# Swapping side chains in an antibody Fv against a bacterial BRCT domain-containing protein

Our target was a BRCT domain-containing protein from bacteria, possibly just one domain of it: MSKVKKSDLQEYVEDQGGSLVKLTNGNYNIRKGDKSINIGKPDSSNKWAEAQLRRAWGDATGIPKPDWL

We started from this antibody Fv, with residues numbered sequentially along each chain: VH: QVQLVQSGAEVKKPGASVKVSCKASGYTYSIYLFHWVRQAPGQGLEWMGRIYLISRDIKYAPRLQDRVTMTRDTSTSTVYMELSSLRSEDTAVYYCARPGYDDDDDMYPKDYWGQGTTVTVSS VL: DVVMTQSPLSLPVTLGQPASISCKSSQSLLDSGGNSRLNWFQQRPGQSPRRLIYKASNRVSGVPDRFSGSGSGTDFTLKISRVEAEDVGVYYCMQSLELPRTFGQGTRLEIK

Predicted structure:
Amino acid sequence: MSKVKKSDLQEYVEDQGGSLVKLTNGNYNIRKGDKSINIGKPDSSNKWAEAQLRRAWGDATGIPKPDWL
Amino acid sequence: QVQLVQSGAEVKKPGASVKVSCKASGYTYSIYLFHWVRQAPGQGLEWMGRIYLISRDIKYAPRLQDRVTMTRDTSTSTVYMELSSLRSEDTAVYYCARPGYDDDDDMYPKDYWGQGTTVTVSS
Amino acid sequence: DVVMTQSPLSLPVTLGQPASISCKSSQSLLDSGGNSRLNWFQQRPGQSPRRLIYKASNRVSGVPDRFSGSGSGTDFTLKISRVEAEDVGVYYCMQSLELPRTFGQGTRLEIK
């Protein structure tokens, strides 16, 4: 199962003008402006399954789902 | 581990073009974002643009967008920067760089930088 | 484009003494996550640059703890608590909030 490293996701999100933010419950949000989406928790190696990210990725922030998802 | 190896030095005349390569090795299947940065002799750093290895998402510095083209070859993990209509002020060392993030919350590992490619533009 | 202004541009320092470099941005570097997207790079003579500090105050792995960054919004500082001979080089701030990425002019640190 293909996984996405936190660092690669953070790099993409920041390049698009957003932020990758860790919540107190361990979930992460992708934020841009006053909009956000919740992408859930990464695994113990700080990676998300691609399917998890595809399910969570919406258009609320205006950051497009990357081509490689 | 990860290495970025750039093509060798180039000497060009004004009006010509140069294409610099940056081959990435030492990692497995992942997205990669590469930046190109140049430095004229005795001068500071200038961001030229960035390109994803796997994606068509390319951004150029506005000052250079009419003369720079960035391409990639995913089968060889290589990105390219081509600068056309060369002028003497394009004489510089050209770097490719990739930010390095560790997947730990608390860590930001070092960036990976190519060794630099010297391009000399002289009449 | 975001303009990054460093001072001083030349910084002679006695070995073992502190050094301080200022960087100002023409607009706020705060992102929506509450971080200032300000980076510090070191370039030793004849070498590629290396990142020392990201998000204003976080040291990159392997960077000695004598380097520290501070500031938020538009005003930032890099400090070296005790300068060593290996610290000679040029230091650049860079904003990573917007494209194009933009650097300060550089501060040349020398041992006097």

Every structure and binding outcome that follows was predicted by computation, and none was measured in an experiment.

## 1. Heavy-chain Arg50Ala

The first swap was heavy-chain Arg50Ala, in CDR-H2, and predicted affinity fell sharply. In the parent sequence, meaning the best design so far, this arginine lay against target Asp15 and formed a salt bridge with it. Alanine offered neither the charge nor the reach, which probably explained why the variant had no reliable pose. The arginine stayed.

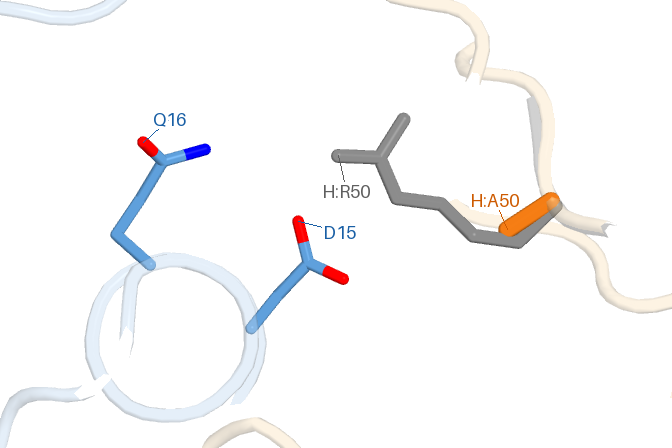
Heavy-chain Arg50Ala, with the old side chain in gray, the new one in orange, and target Asp15 and Gln16 in blue. Dashes in these pictures mark polar contacts in a single prediction; the description keeps to bonds found in a majority of the models.

## 2. Heavy-chain Ile31Leu + light-chain Asn58Tyr + Leu97Tyr

With heavy-chain Ile31Leu + light-chain Asn58Tyr + Leu97Tyr, the modelled interaction was about as strong as before. In CDR-H1, Ile31 had rested against target Asp8 and Trp68, whereas the leucine made no lasting contact. Position 58 in CDR-L2 engaged the target with neither side chain, and Tyr97 in CDR-L3 only grazed target Gly17. Elsewhere, heavy-chain Asp57 no longer sat near the like charge of target Asp15. Small gains and losses may have cancelled, and none of the swaps was kept.

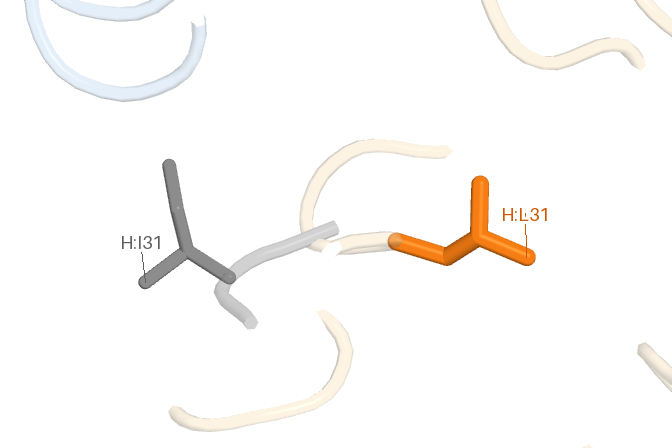
Heavy-chain Ile31Leu, with no target residue near enough to draw.

## 3. Heavy-chain Ile31Leu

On its own, heavy-chain Ile31Leu left predicted affinity essentially unchanged. This time the leucine settled against target Asp8 and Trp68 as isoleucine had, suggesting that either hydrophobic isomer could serve. Target Asp15 lost its hydrogen bond from heavy-chain Tyr52, but also its close approach to the negative heavy-chain Asp57. The parent sequence remained in place.

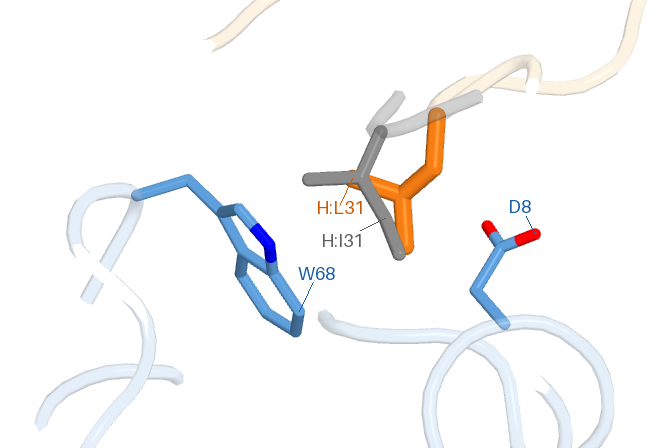
Heavy-chain Ile31Leu beside target Asp8 and Trp68.

## 4. Heavy-chain Ser30Thr + Arg98Phe + Tyr101His

Next came heavy-chain Ser30Thr + Arg98Phe + Tyr101His, and the modelled interaction got much weaker. Consider what the old residues had done. Ser30 in CDR-H1 had merely brushed target Asp8. In CDR-H3, however, Arg98 had formed a salt bridge with target Glu11, while Tyr101 had lain across target Ser7, Gln10 and Glu11 and hydrogen-bonded to Glu14.

Phenylalanine could not pair with a carboxylate, and histidine lacked tyrosine's reach, so those two swaps were the likelier causes, though neither was tested alone. The variant could not be placed on the target with confidence and was dropped.

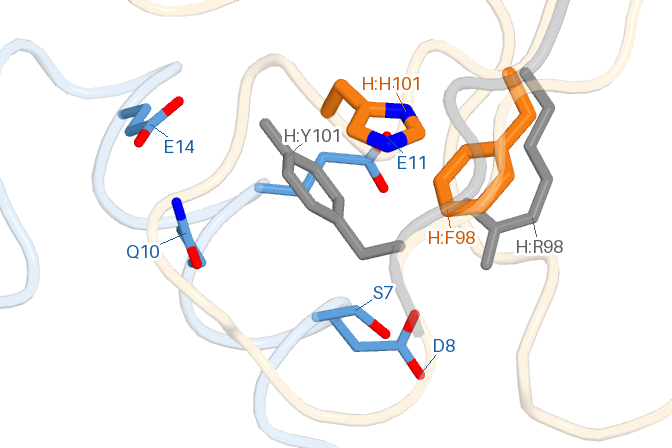
Heavy-chain Arg98Phe + Tyr101His with target Ser7, Asp8, Gln10, Glu11 and Glu14.

## 5. Heavy-chain Asp57Ile + Asp104Glu + light-chain Asp31Arg

Combining heavy-chain Asp57Ile + Asp104Glu + light-chain Asp31Arg brought a steep fall in predicted affinity. Asp57 in CDR-H2 had sat near target Asp15, Asp104 in CDR-H3 had skimmed target Lys6, and Asp31 in CDR-L1 had hydrogen-bonded to target Ser19. Reversing the light-chain charge was one plausible cause, since neighbouring Ser32 leaned on the target's positive Arg31 and Lys32. With three swaps and no dependable pose, though, the cause remained open. The parent sequence stood.

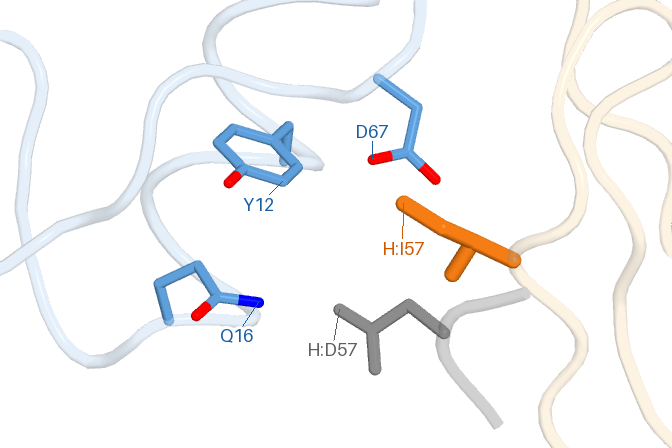
Heavy-chain Asp57Ile with target Tyr12, Gln16 and Asp67.

## 6. Heavy-chain Arg50Lys

Heavy-chain Arg50Lys made the modelled interaction far weaker. Notice that lysine retained the positive charge, yet no convincing pose emerged. Target Asp15 therefore seemed to need more than charge, perhaps arginine's extra length and its flat guanidinium group, which can engage both oxygens of a carboxylate. The swap was discarded.

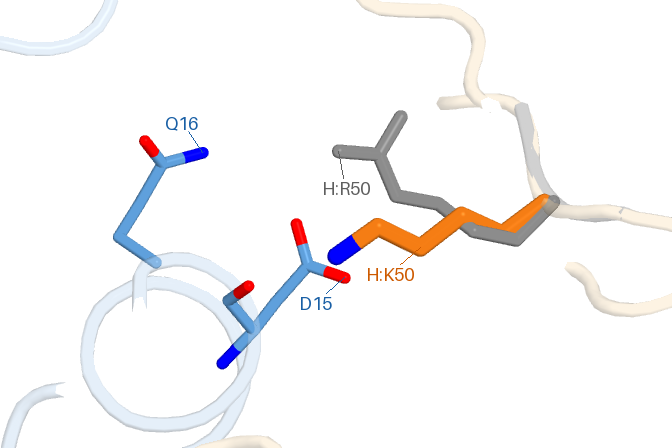
Heavy-chain Arg50Lys near target Asp15 and Gln16.

## 7. Light-chain Asp31Asn

After light-chain Asp31Asn, predicted affinity fell a long way. The aspartate had hydrogen-bonded to target Ser19, and the variant had no trustworthy pose. Asparagine is nearly the same size and can also form hydrogen bonds, but it is neutral. The carboxylate itself apparently mattered, as a stronger acceptor or as a complement to the target's Arg31 and Lys32. That reading also fitted variant 5, and the aspartate stayed.

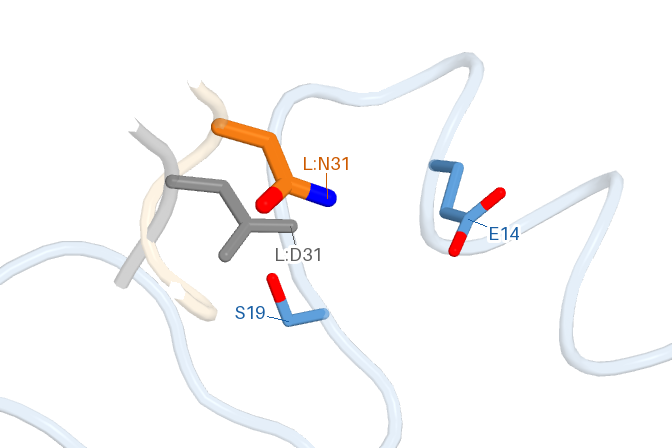
Light-chain Asp31Asn with target Glu14 and Ser19.

## 8. Heavy-chain Ile54Arg

With heavy-chain Ile54Arg, in CDR-H2, predicted affinity rose. The isoleucine had made no consistent contact, while the arginine just reached target Asp67. Elsewhere on the heavy chain, Met107 came to rest against target Lys6, and Asp57 no longer crowded target Asp15. Extra positive charge plausibly suited this acidic surface, although so light a contact left room for indirect effects. This variant became the parent sequence.

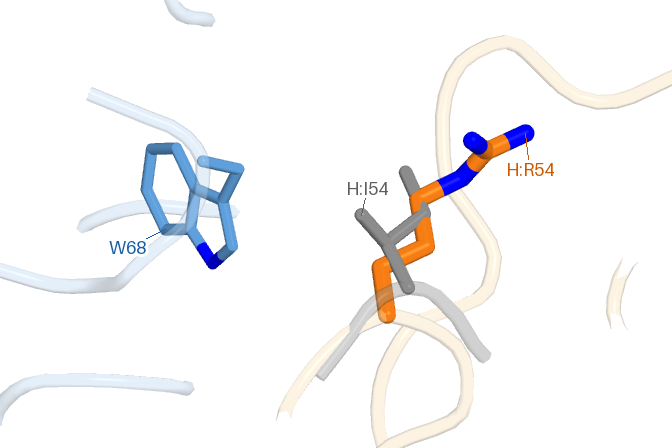
Heavy-chain Ile54Arg beside target Trp68.

## 9. Heavy-chain Asp57Ser

The swap heavy-chain Asp57Ser greatly weakened the modelled interaction. At the start, this aspartate had looked like a liability because of its closeness to target Asp15. In the current parent sequence, however, it hydrogen-bonded to target Gln16. Serine, shorter and uncharged, probably could not maintain that bond, and the variant had no well-defined pose. The isoleucine in variant 5 could not have offered such a bond either. Asp57 was retained.

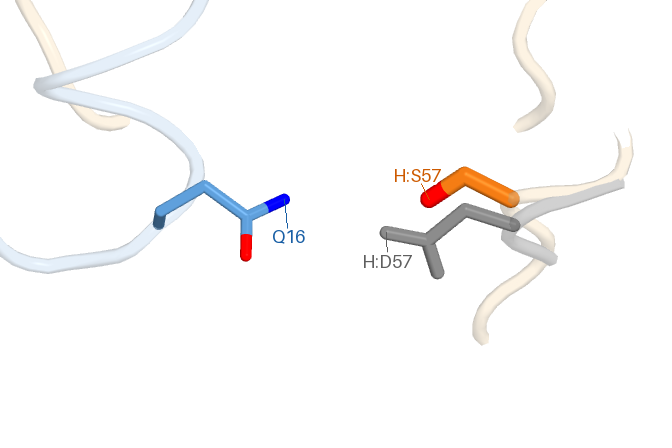
Heavy-chain Asp57Ser next to target Gln16.

## 10. Heavy-chain Arg50Leu

Then came heavy-chain Arg50Leu, with a large fall in predicted affinity. Leucine supplied hydrophobic bulk but nothing to replace the salt bridge with target Asp15, and no reliable pose was found. Alanine, lysine and leucine had now all done badly here, which suggested that arginine's charge and shape were needed together. The parent sequence was unchanged.

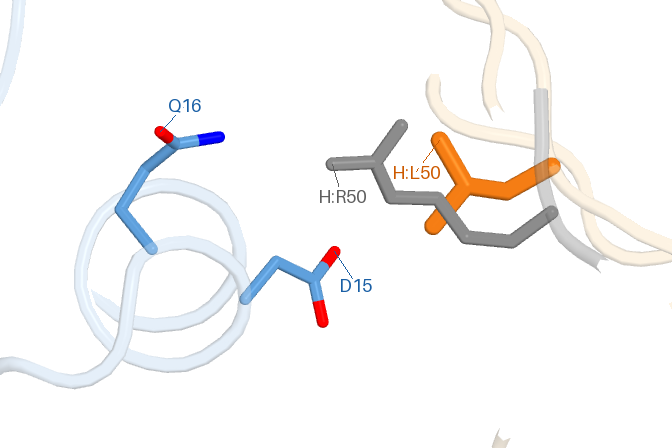
Heavy-chain Arg50Leu with target Asp15 and Gln16.

## 11. Heavy-chain Tyr29Asp + Asp105Leu + light-chain Val60Asp

With heavy-chain Tyr29Asp + Asp105Leu + light-chain Val60Asp, the modelled interaction got stronger. Tyr29 in CDR-H1 had grazed target Lys5, Asp105 in CDR-H3 had hydrogen-bonded to target Asn46, and Val60 in CDR-L2 had made no stable contact. None of the replacements held onto the target. Meanwhile, heavy-chain Leu33 gained a backbone hydrogen bond to target Glu11, and heavy-chain Met107 lost its packing against target Lys6.

These contacts did not clearly explain the gain, and no single swap could take the credit. All three were carried into the new parent sequence.

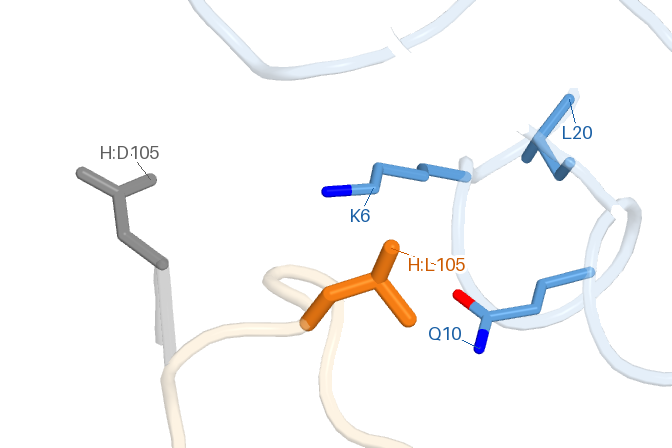
Heavy-chain Asp105Leu with target Lys6, Gln10 and Leu20.

## 12. Heavy-chain Met107Arg

Heavy-chain Met107Arg, in CDR-H3, hardly moved predicted affinity. By now the methionine had no regular partner on the target, and arginine found none either. The added charge apparently had nothing to pair with, and the swap was not adopted.

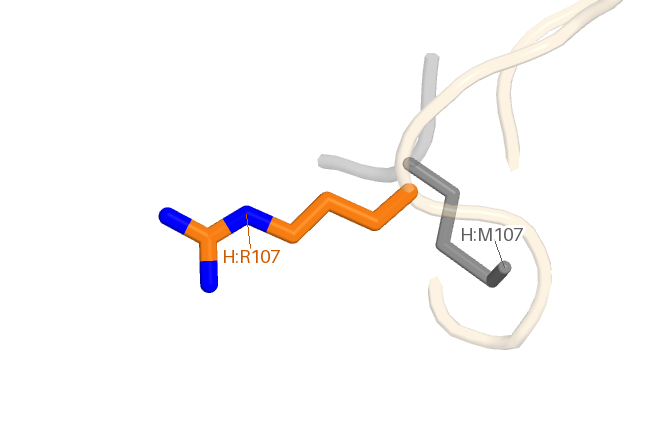
Heavy-chain Met107Arg, with no target residue close enough to show.

## 13. Heavy-chain Leu105Lys

Following heavy-chain Leu105Lys, the modelled interaction held about level. Neither side chain stayed in contact with the target. Because a charged residue did about as well as a hydrophobic one, the gain in variant 11 probably had not depended on leucine's hydrophobicity. Leu105 remained in the parent sequence.

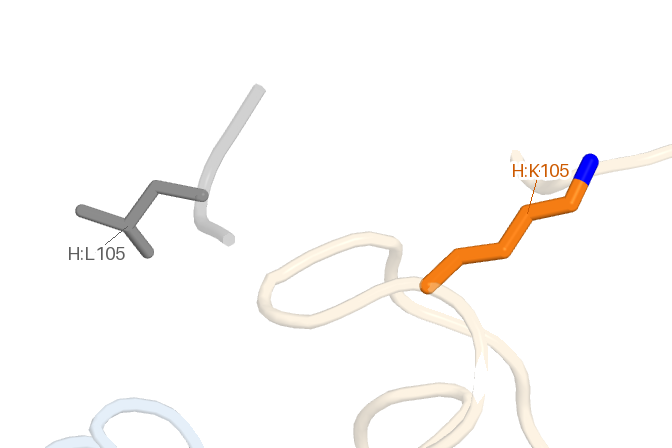
Heavy-chain Leu105Lys, with no target residue within drawing range.

## 14. Heavy-chain Pro109Ile

Heavy-chain Pro109Ile raised predicted affinity. Neither residue made sustained contact with the target, so we had to look elsewhere in CDR-H3. There, Tyr101 gained a hydrogen bond to target Lys6, Asp103 formed a salt bridge with target Lys5, and Asp106 settled against target Lys6. Proline restricts the backbone, and replacing it may have let the loop fit these lysines more closely. The variant became the parent sequence.

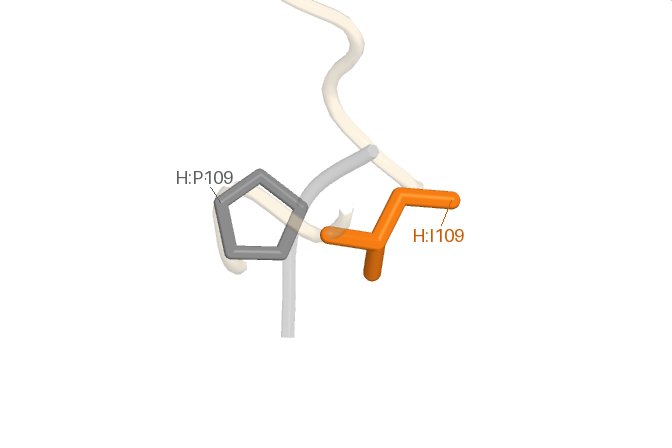
Heavy-chain Pro109Ile, with no target residue near enough to appear.

## 15. Heavy-chain Tyr32Phe

Heavy-chain Tyr32Phe, in CDR-H1, made no appreciable difference to the modelled interaction. Both rings only brushed target Glu11, so the tyrosine hydroxyl appeared to contribute little. The parent sequence kept its tyrosine.

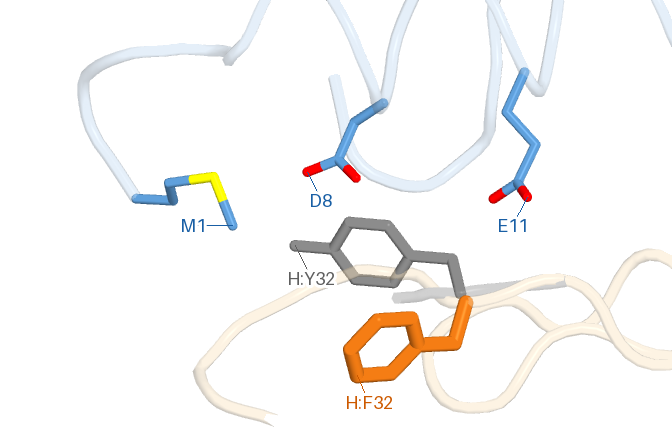
Heavy-chain Tyr32Phe with target Met1, Asp8 and Glu11.

## The final design and what the target favored

The best design was variant 14, with predicted affinity far above the starting design's and a confidently modelled interface. It carried heavy-chain Tyr29Asp + Ile54Arg + Asp105Leu + Pro109Ile + light-chain Val60Asp.

Its sequence was: VH: QVQLVQSGAEVKKPGASVKVSCKASGYTDSIYLFHWVRQAPGQGLEWMGRIYLRSRDIKYAPRLQDRVTMTRDTSTSTVYMELSSLRSEDTAVYYCARPGYDDDLDMYIKDYWGQGTTVTVSS VL: DVVMTQSPLSLPVTLGQPASISCKSSQSLLDSGGNSRLNWFQQRPGQSPRRLIYKASNRDSGVPDRFSGSGSGTDFTLKISRVEAEDVGVYYCMQSLELPRTFGQGTRLEIK

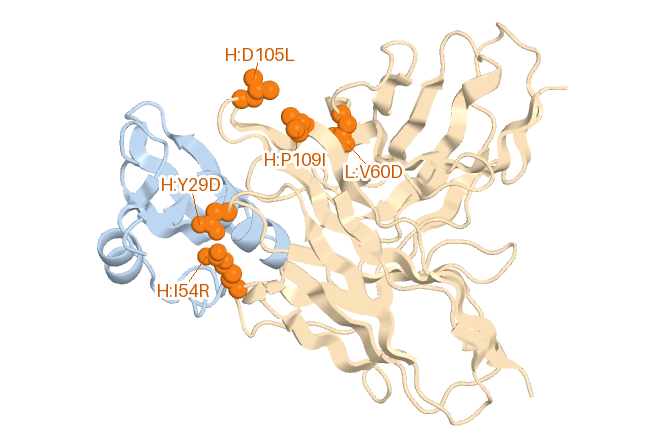
The whole final complex, with the target in pale blue, the binder in pale orange, and side chains that differ from the start as orange spheres.

So what did this target want? Above all, the predictions favored positive side chains facing its acidic helix. Heavy-chain Arg50 and light-chain Arg101 paired with target Asp15, heavy-chain Arg98 with target Glu11, and light-chain Lys55 with target Glu14. Heavy-chain Leu33, Tyr52 and Tyr108 and light-chain Arg37 added packing and hydrogen bonds there, although most of these positions were never swapped.

Around that core, the predictions favored aspartates: light-chain Asp31 at target Ser19, heavy-chain Asp57 at target Gln16, and heavy-chain Asp103 and Asp106 at target Lys5 and Lys6. The gains came from new residues with little or no direct contact, including arginine at heavy-chain 54 and isoleucine in place of proline at heavy-chain 109.

The predictions argued against replacing heavy-chain Arg50, heavy-chain Asp57 or light-chain Asp31 and, less certainly, against disturbing heavy-chain Arg98 and Tyr101. Even arginine to lysine or aspartate to asparagine could be costly, so the favored course was to preserve the charged anchors exactly and vary the loop positions around them.